# An antibody Fv at the surface of SdhE

The starting design is an antibody Fv whose heavy chain (HC) and light chain (LC) rest against a largely helical surface of the FAD assembly factor SdhE. All structures and binding outcomes here are computed, not measured.

Target: MVESVLGSDLPPLGQLRWQCRRGMLELDYILIGFLDQHYPELPVEDKHLFVRMLDFEDQLLLDWVMGNVVPSDTNIRRLVGLMQKELKTT

Starting design: VH: QVQLVQSGAEVKKPGASVKVSCKASGYTFTDYAIHWVRQAPGQGLEWMGWISPSYGATNYAQKVQGRVTMTADTSTSTAYMDLRSLRSDDTAVYYCARRHPLSDDDVWGQGTTVTVSS VL: DIVMTQTPLSLSVTPGQPASISCKSSQSLQLINGDNNLYWYLQKPGQPPQLLIYEASNRASGVPDRFSGSGSGTDFTLKISRVEAEDVGIYYCMQDLPPPLTFGQGTKVEIK

This is the structural model for those sequences.
Amino acid sequence: MVESVLGSDLPPLGQLRWQCRRGMLELDYILIGFLDQHYPELPVEDKHLFVRMLDFEDQLLLDWVMGNVVPSDTNIRRLVGLMQKELKTT
Amino acid sequence: QVQLVQSGAEVKKPGASVKVSCKASGYTFTDYAIHWVRQAPGQGLEWMGWISPSYGATNYAQKVQGRVTMTADTSTSTAYMDLRSLRSDDTAVYYCARRHPLSDDDVWGQGTTVTVSS
Amino acid sequence: DIVMTQTPLSLSVTPGQPASISCKSSQSLQLINGDNNLYWYLQKPGQPPQLLIYEASNRASGVPDRFSGSGSGTDFTLKISRVEAEDVGIYYCMQDLPPPLTFGQGTKVEIK
């Protein structure tokens, strides 16, 4: 239940952190890393987009962030690109 | 039109503090983070950190961690950068910027010159 | 921290001639989706920096098409096909892959 969303209000970070735990090692790492490193900096419109993205199925989210499927929505595509920074290693 | 207007030049002695303001207009202030970047005379650009008003979150560059506090006053749409324990090498022009992490939408303030000298 | 190294540090260019600036990063800036986290800024005399190129090769809104960016991974180039008097200033490359955001040393472009 999303009890912290009152109209346009954003949910508390603790609630979002719980929602980022999907039970998949790679996906959890990316989502939690993104929440810690990038989400707070996002414009509010994109914060709401991320919150809505957490309602998608785990396999779709994984396919997006791993680059196996490219989102059709331009805003989701850009946000997924930012999440992929969590996968960047030398 | 989006504007960031900064406070005027400051002259300080070593050991003092400075608080630079950055007043935003033309957009919803609480929707975007504000970055701070400084430039010492004849030197390049150095990122200092950002503040996001939506959660009150901040991220500071390690080199200024412990000496900087970034705040936002939503009632006046103004971001502040407070730098303490000033040294001569803190002499710089300080810029605020609204940088969009997902687009080319960059807006910079005009800069605030801070001079630290005895 | 990712170190950004620019060459040359100074250019003196005859008006109408091309200019080229190199930027090399200490780590790859390329993401899984192929995008490169490299940006070019111009700081004209007495002005704040302004964004020219984002994601290595895309011109920001309002930037003339004589500016172009290229490169990938660790090696990037900014080209000005025909330098004009208004192009004078210091050019910086920047990365935002991880914090802290880091800039190259800058390349000063002058008209001779």

Numbering is sequential along each chain, rather than by an antibody scheme. Binder residues carry HC or LC, and unprefixed residues belong to the target.

HC H35, HC A33 and HC W50 gather around E41, while HC Y55 lies against L10, L13, Y39 and K47. CDR-H3 covers L42 and P43 and extends to R78 and L82. The light chain meets M66, Q84, K85 and L87, with a salt bridge from LC D96 to K85.

## CDR-H1, CDR-L1 and the neighboring heavy loops

Step 1 pairs HC D31→F with LC N33→Y: likely a poorer binder than the incumbent, the best design so far. HC F31 keeps the aspartate's packing and backbone hydrogen bond with V44. LC Y33 trades a hydrogen bond to Q84 for bonds to the W64 and V69 backbones, laying its ring against V70, P71, R77 and V80. However, the pose shifts and hydrogen bonds to K47 and K85 disappear, which may outweigh the gains.

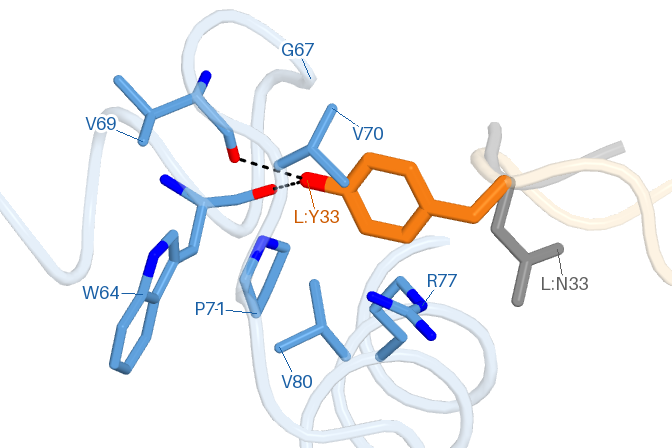
LC N33→Y near W64, V69 and V80, with the old binder overlaid on the new pose, the old side chain gray, the new orange and target residues blue. Dashes in these pictures mark polar contacts in a single prediction; the description keeps to bonds found in a majority of the models.

Step 2 combines HC Y55→F, HC P101→L and LC D35→N. Think of these as a large predicted downgrade. No reliable pose emerges, so only the old contacts offer clues. Phenylalanine lacks the hydroxyl available for bonding to Y39 and the P11 backbone, and leucine may loosen the loop where proline meets L42 and P43. LC D35 has no steady contact to lose.

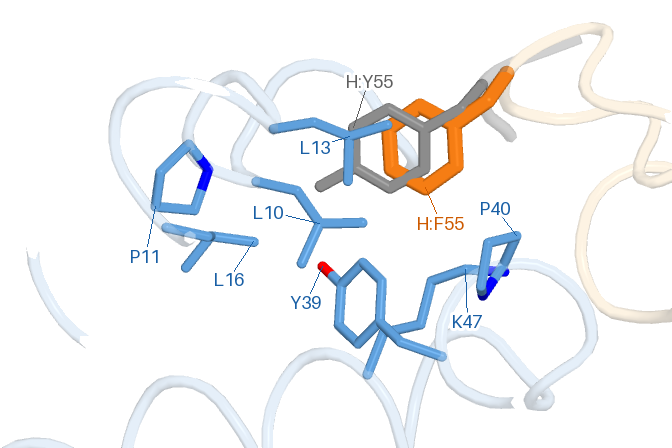
HC Y55→F among L10, P11, L13, Y39 and K47.

The bottom line on step 3, HC D31→S, HC H100→E and LC Q30→L, is much poorer predicted binding. The original HC residues touch V44 and P43 respectively, while LC Q30 has no stable partner. A new negative charge near E41 and D46 could be unwelcome, but the variant cannot be placed well enough to tell.

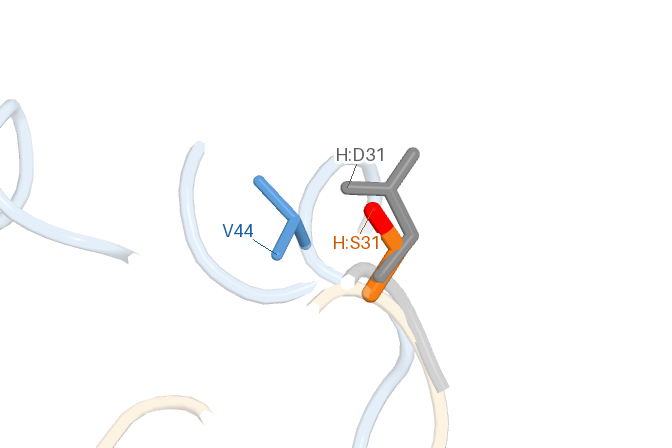
HC D31→S beside V44.

Step 4 brings HC D31→L, HC W50→R and HC H100→N. Computationally, this variant binds far less favorably than the incumbent. Its position is again uncertain. Besides altering the residues beside V44 and P43, it exchanges a broad ring covering P40 and E41 for a flexible, charged chain, plausibly sacrificing shape fit.

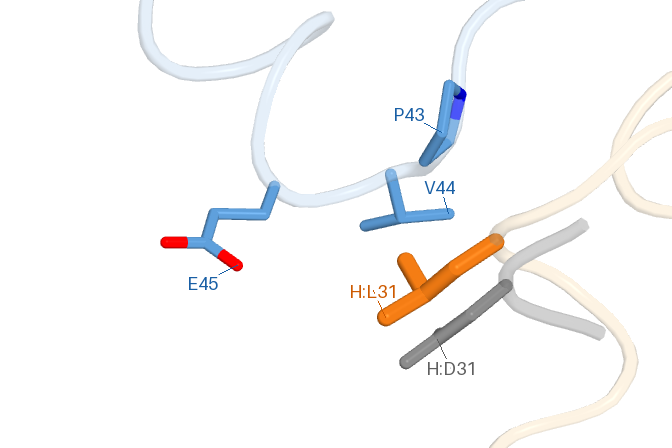
HC D31→L near P43, V44 and E45, with the variant overlaid on the earlier pose.

## CDR-H2 and the patch around K47

In step 5, HC Y55→E with LC L97→Y is predicted to reduce affinity sharply. Glutamate forms a salt bridge with K47 but gives up the tyrosine's packing and hydrogen bonds. LC Y97 adds H38 to the leucine's contact with K85. The pose also moves, separating LC I32 from L87, so the cost may extend beyond the lost ring.

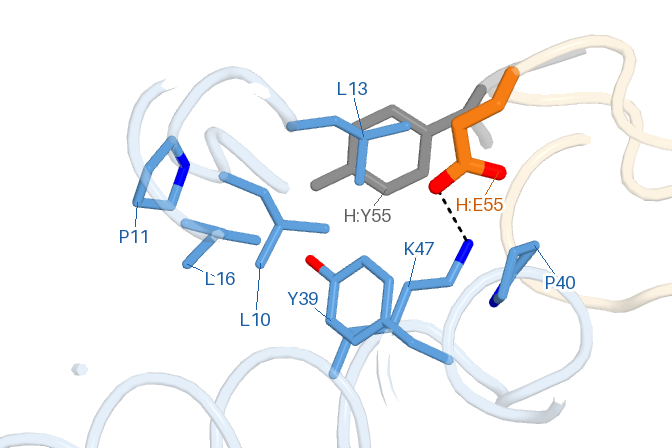
HC Y55→E near L10, L13, Y39 and K47.

Step 6's variant, with HC F29→L, HC S54→N and HC Y55→S, is expected to bind less tightly than the incumbent. HC N54 retains the hydrogen bond to K47 and adds V44 packing, but HC S55 only grazes P40 and K47, probably leaving the tyrosine's patch underfilled. HC position 29 makes no steady target contact in either form. The starting design remains the incumbent.

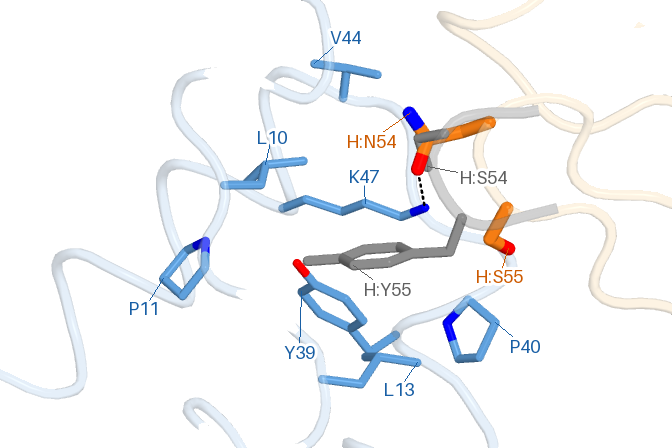
HC Y55→S and HC S54→N near Y39, P40, V44 and K47.

## The P43–V44 stretch and the V69 loop

Step 7 introduces HC D31→F, HC H100→S and LC N33→Y: likely a better binder than the incumbent. HC F31 preserves the V44 contacts, and LC Y33 exchanges its Q84 bond for one to the W64 backbone, covering V70, P71, R77 and V80. The pose shifts, gaining packing around P40 while losing hydrogen bonds to K47.

Only HC H100→S distinguishes this variant from step 1, so it makes the difference in this background. Both histidine and serine touch P43; perhaps the smaller residue lets the shifted interface settle. All three replacements carry forward.

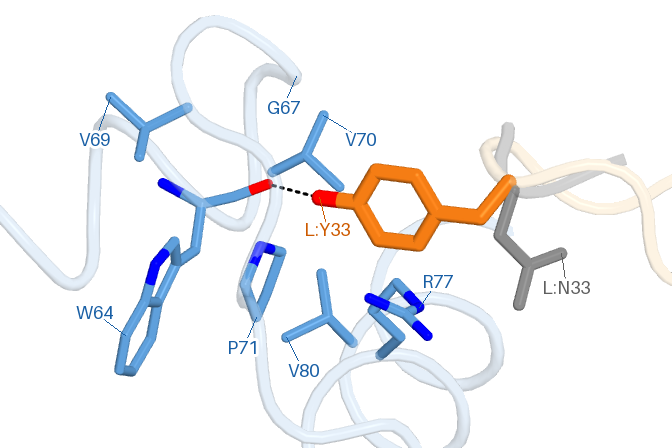
LC N33→Y near W64, V70, P71 and V80, with the old binder overlaid on the new pose.

Step 8 makes HC F31→E, HC S54→R and LC E55→D. Think of the set as roughly neutral for predicted binding. HC E31 keeps both V44 contacts, as a backbone bond needs no particular side chain. HC R54 reaches G7 and L10, whereas serine merely brushes K47. The shorter LC D55 loses a marginal contact with R78. The incumbent stays.

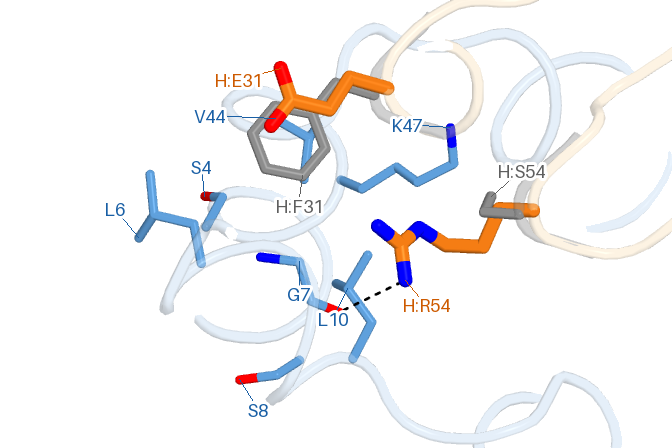
HC F31→E and HC S54→R near G7, L10, V44 and K47.

## CDR-L3 and the surroundings of E41

The bottom line on step 9, LC L97→Y with LC L101→Y, is improved predicted binding. LC Y97 keeps the leucine's contacts with H38 and K85 and adds hydrogen bonds to E86 and the L82 backbone. LC Y101 packs against and hydrogen-bonds to E41, where leucine has no steady contact. Tyrosine's combination of ring and hydroxyl seems to suit this partly polar surface, though the two contributions cannot be separated. Both join the incumbent.

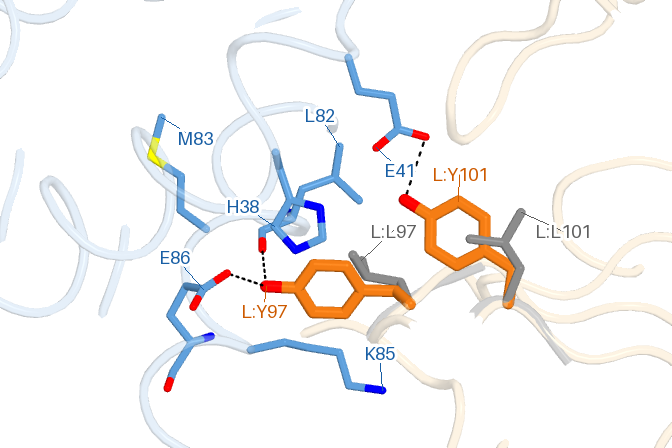
LC L97→Y and LC L101→Y near H38, E41, L82, K85 and E86.

Step 10 tries HC W50→R, HC S100→F and HC P101→S. Computationally, the variant compares very unfavorably with the incumbent. It has no dependable pose. The original residues together cover P40 through P43, so removing the tryptophan, enlarging the serine and relaxing the proline could each disturb that fit.

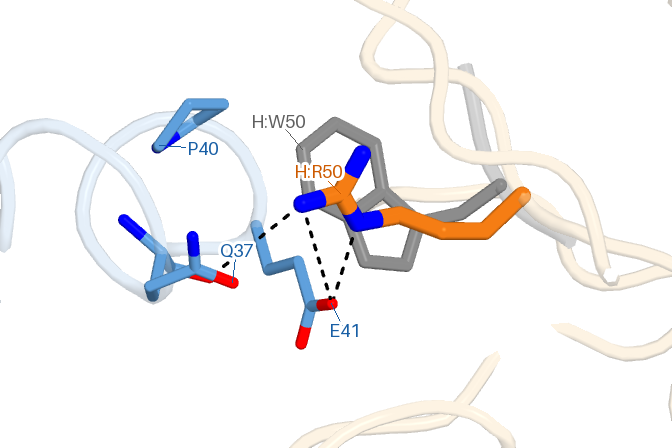
HC W50→R beside Q37, P40 and E41.

In step 11, HC S100→V, LC I32→H and LC Y97→Q are predicted to reduce affinity greatly. Valine still touches P43. LC H32 keeps Q84 and gains L87 but leaves M66 and G67. LC Q97 lies against K85 and K88, without the tyrosine's H38 packing or bonds to L82 and E86. These light-chain losses are plausible causes, although the branched valine may also contribute.

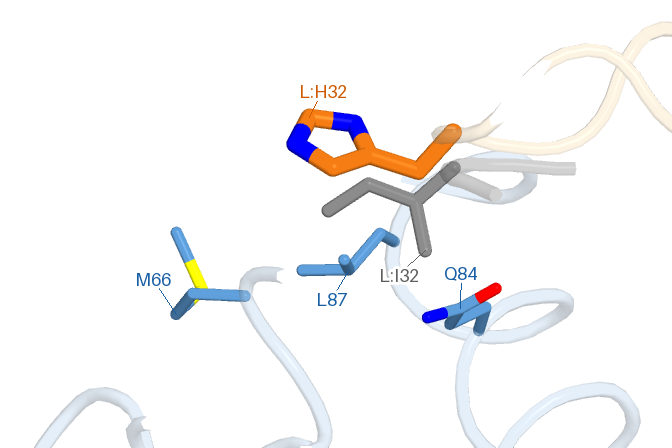
LC I32→H near M66, Q84 and L87, with the old binder overlaid on the new pose.

Step 12's variant, carrying HC T28→N, HC W50→L and LC Y97→W, is expected to bind much less tightly. HC N28 gains only a glancing contact with L6. HC L50 retains E41 but loses P40, while LC W97 reaches F34 and gives up the E86 hydrogen bond. Uncovering P40 may matter: every variant lacking HC W50 fares badly, though none changes it alone.

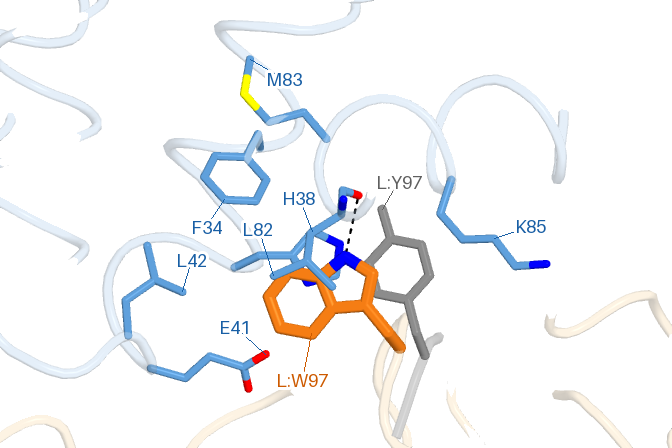
LC Y97→W among F34, H38, L82 and K85.

## The R77–K85 helix and the K47 patch

Step 13 combines HC Y55→E, LC L31→N and LC N37→Y: likely a better binder than the incumbent. HC E55 exchanges broad aromatic packing and two hydrogen bonds for a K47 salt bridge, while still touching L13. LC N31 loses the leucine's K85 contact but hydrogen-bonds to the G81 backbone. Where asparagine scarcely reaches L82, the longer LC Y37 bonds to the G81 and L82 backbones and rests against L82 and K85.

All three carry forward. HC Y55→E also appears in the much poorer step 5, so either its value depends on context or the light-chain gains cover its cost.

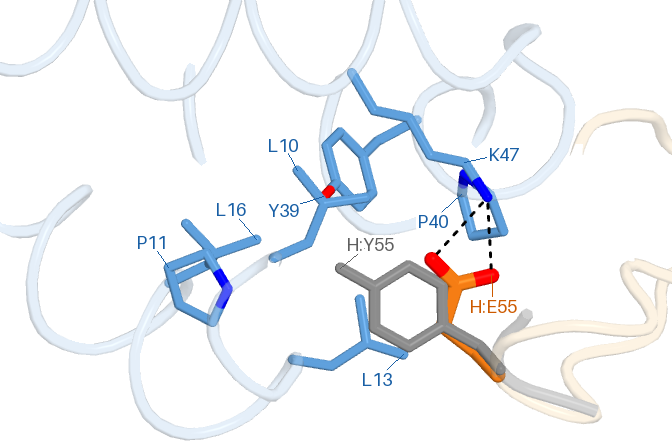
HC Y55→E beside L13, Y39 and K47.

Step 14 makes HC A33→I, HC L102→Y and LC Q27→Y. Think of these as a steep downgrade in predicted binding. HC I33 still meets E41. HC Y102 keeps R78 and L82 packing and adds D46, but loses the backbone bond to R78. LC Y27 gains a bond to the T89 backbone from a previously unengaged position. Elsewhere, HC H35 loses its E41 packing and HC S52 its K47 bond, suggesting that added bulk disturbs a close fit.

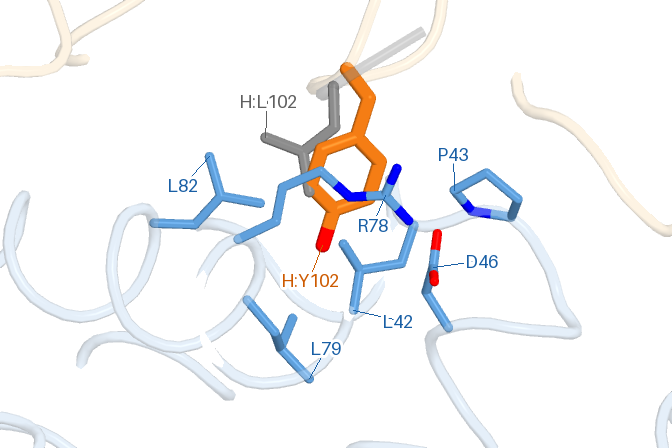
HC L102→Y near D46, R78 and L82.

The bottom line on step 15, HC L102→P with LC Y33→N, is essentially unchanged predicted binding. Proline retains only the R78 packing and has no backbone NH to donate. LC N33 gives up the ring's contacts from W64 to P71 but keeps backbone bonds to R77 and Q84 and adds a side-chain bond to Q84. New bonds from HC S100 to the E41 backbone and LC N31 to Q84 may compensate. Neither replacement is kept.

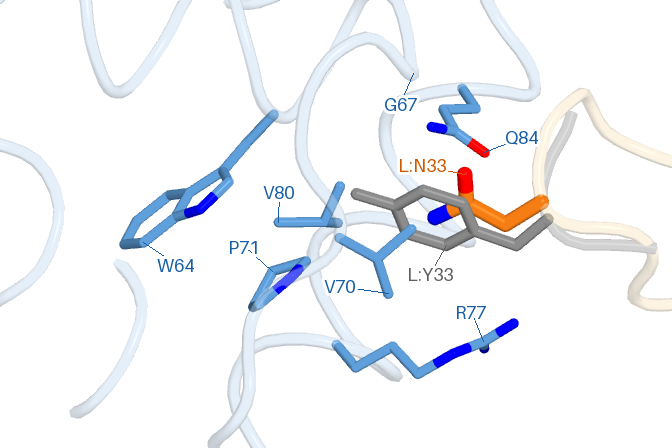
LC Y33→N near W64, V70, R77 and Q84.

## What SdhE wants from a binder

The best design overall comes from step 13 and is predicted to bind far better than the start. It carries HC D31→F, HC Y55→E, HC H100→S, LC L31→N, LC N33→Y, LC N37→Y, LC L97→Y and LC L101→Y.

Final design: VH: QVQLVQSGAEVKKPGASVKVSCKASGYTFTFYAIHWVRQAPGQGLEWMGWISPSEGATNYAQKVQGRVTMTADTSTSTAYMDLRSLRSDDTAVYYCARRSPLSDDDVWGQGTTVTVSS VL: DIVMTQTPLSLSVTPGQPASISCKSSQSLQNIYGDNYLYWYLQKPGQPPQLLIYEASNRASGVPDRFSGSGSGTDFTLKISRVEAEDVGIYYCMQDYPPPYTFGQGTKVEIK

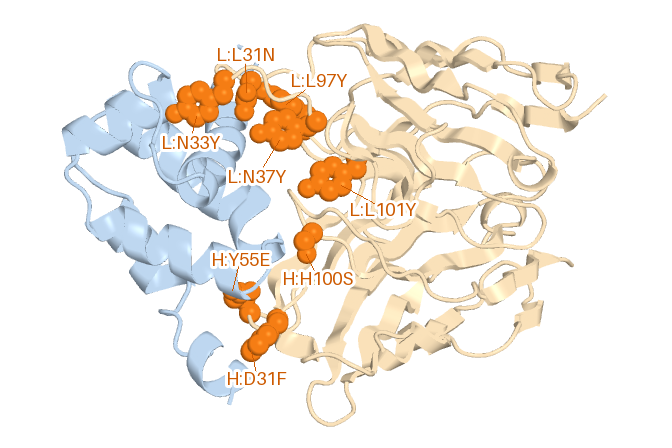
The final complex, with the target pale blue, the binder pale orange and side chains that differ from the start as orange spheres.

The predictions favor a close fit over P40–P43, built from aromatic HC W50, small HC A33 and HC S100, and rigid HC P101, with HC H35 and LC Y101 hydrogen-bonding to E41. Along G81–L87, they favor hydrophobic LC I32, polar LC N31, and tyrosines at LC positions 37 and 97. Acidic HC E55, LC D35, LC E55 and LC D96 complement K47, R77, R78 and K85 respectively.

HC position 31 and LC position 33 appear more tolerant, perhaps because their backbone bonds can survive replacement. The predictions disfavor combinations that remove HC W50 or HC P101, enlarge HC A33 or HC S100, or strip away packing without compensation. Because every step changes several residues, these preferences are best applied together.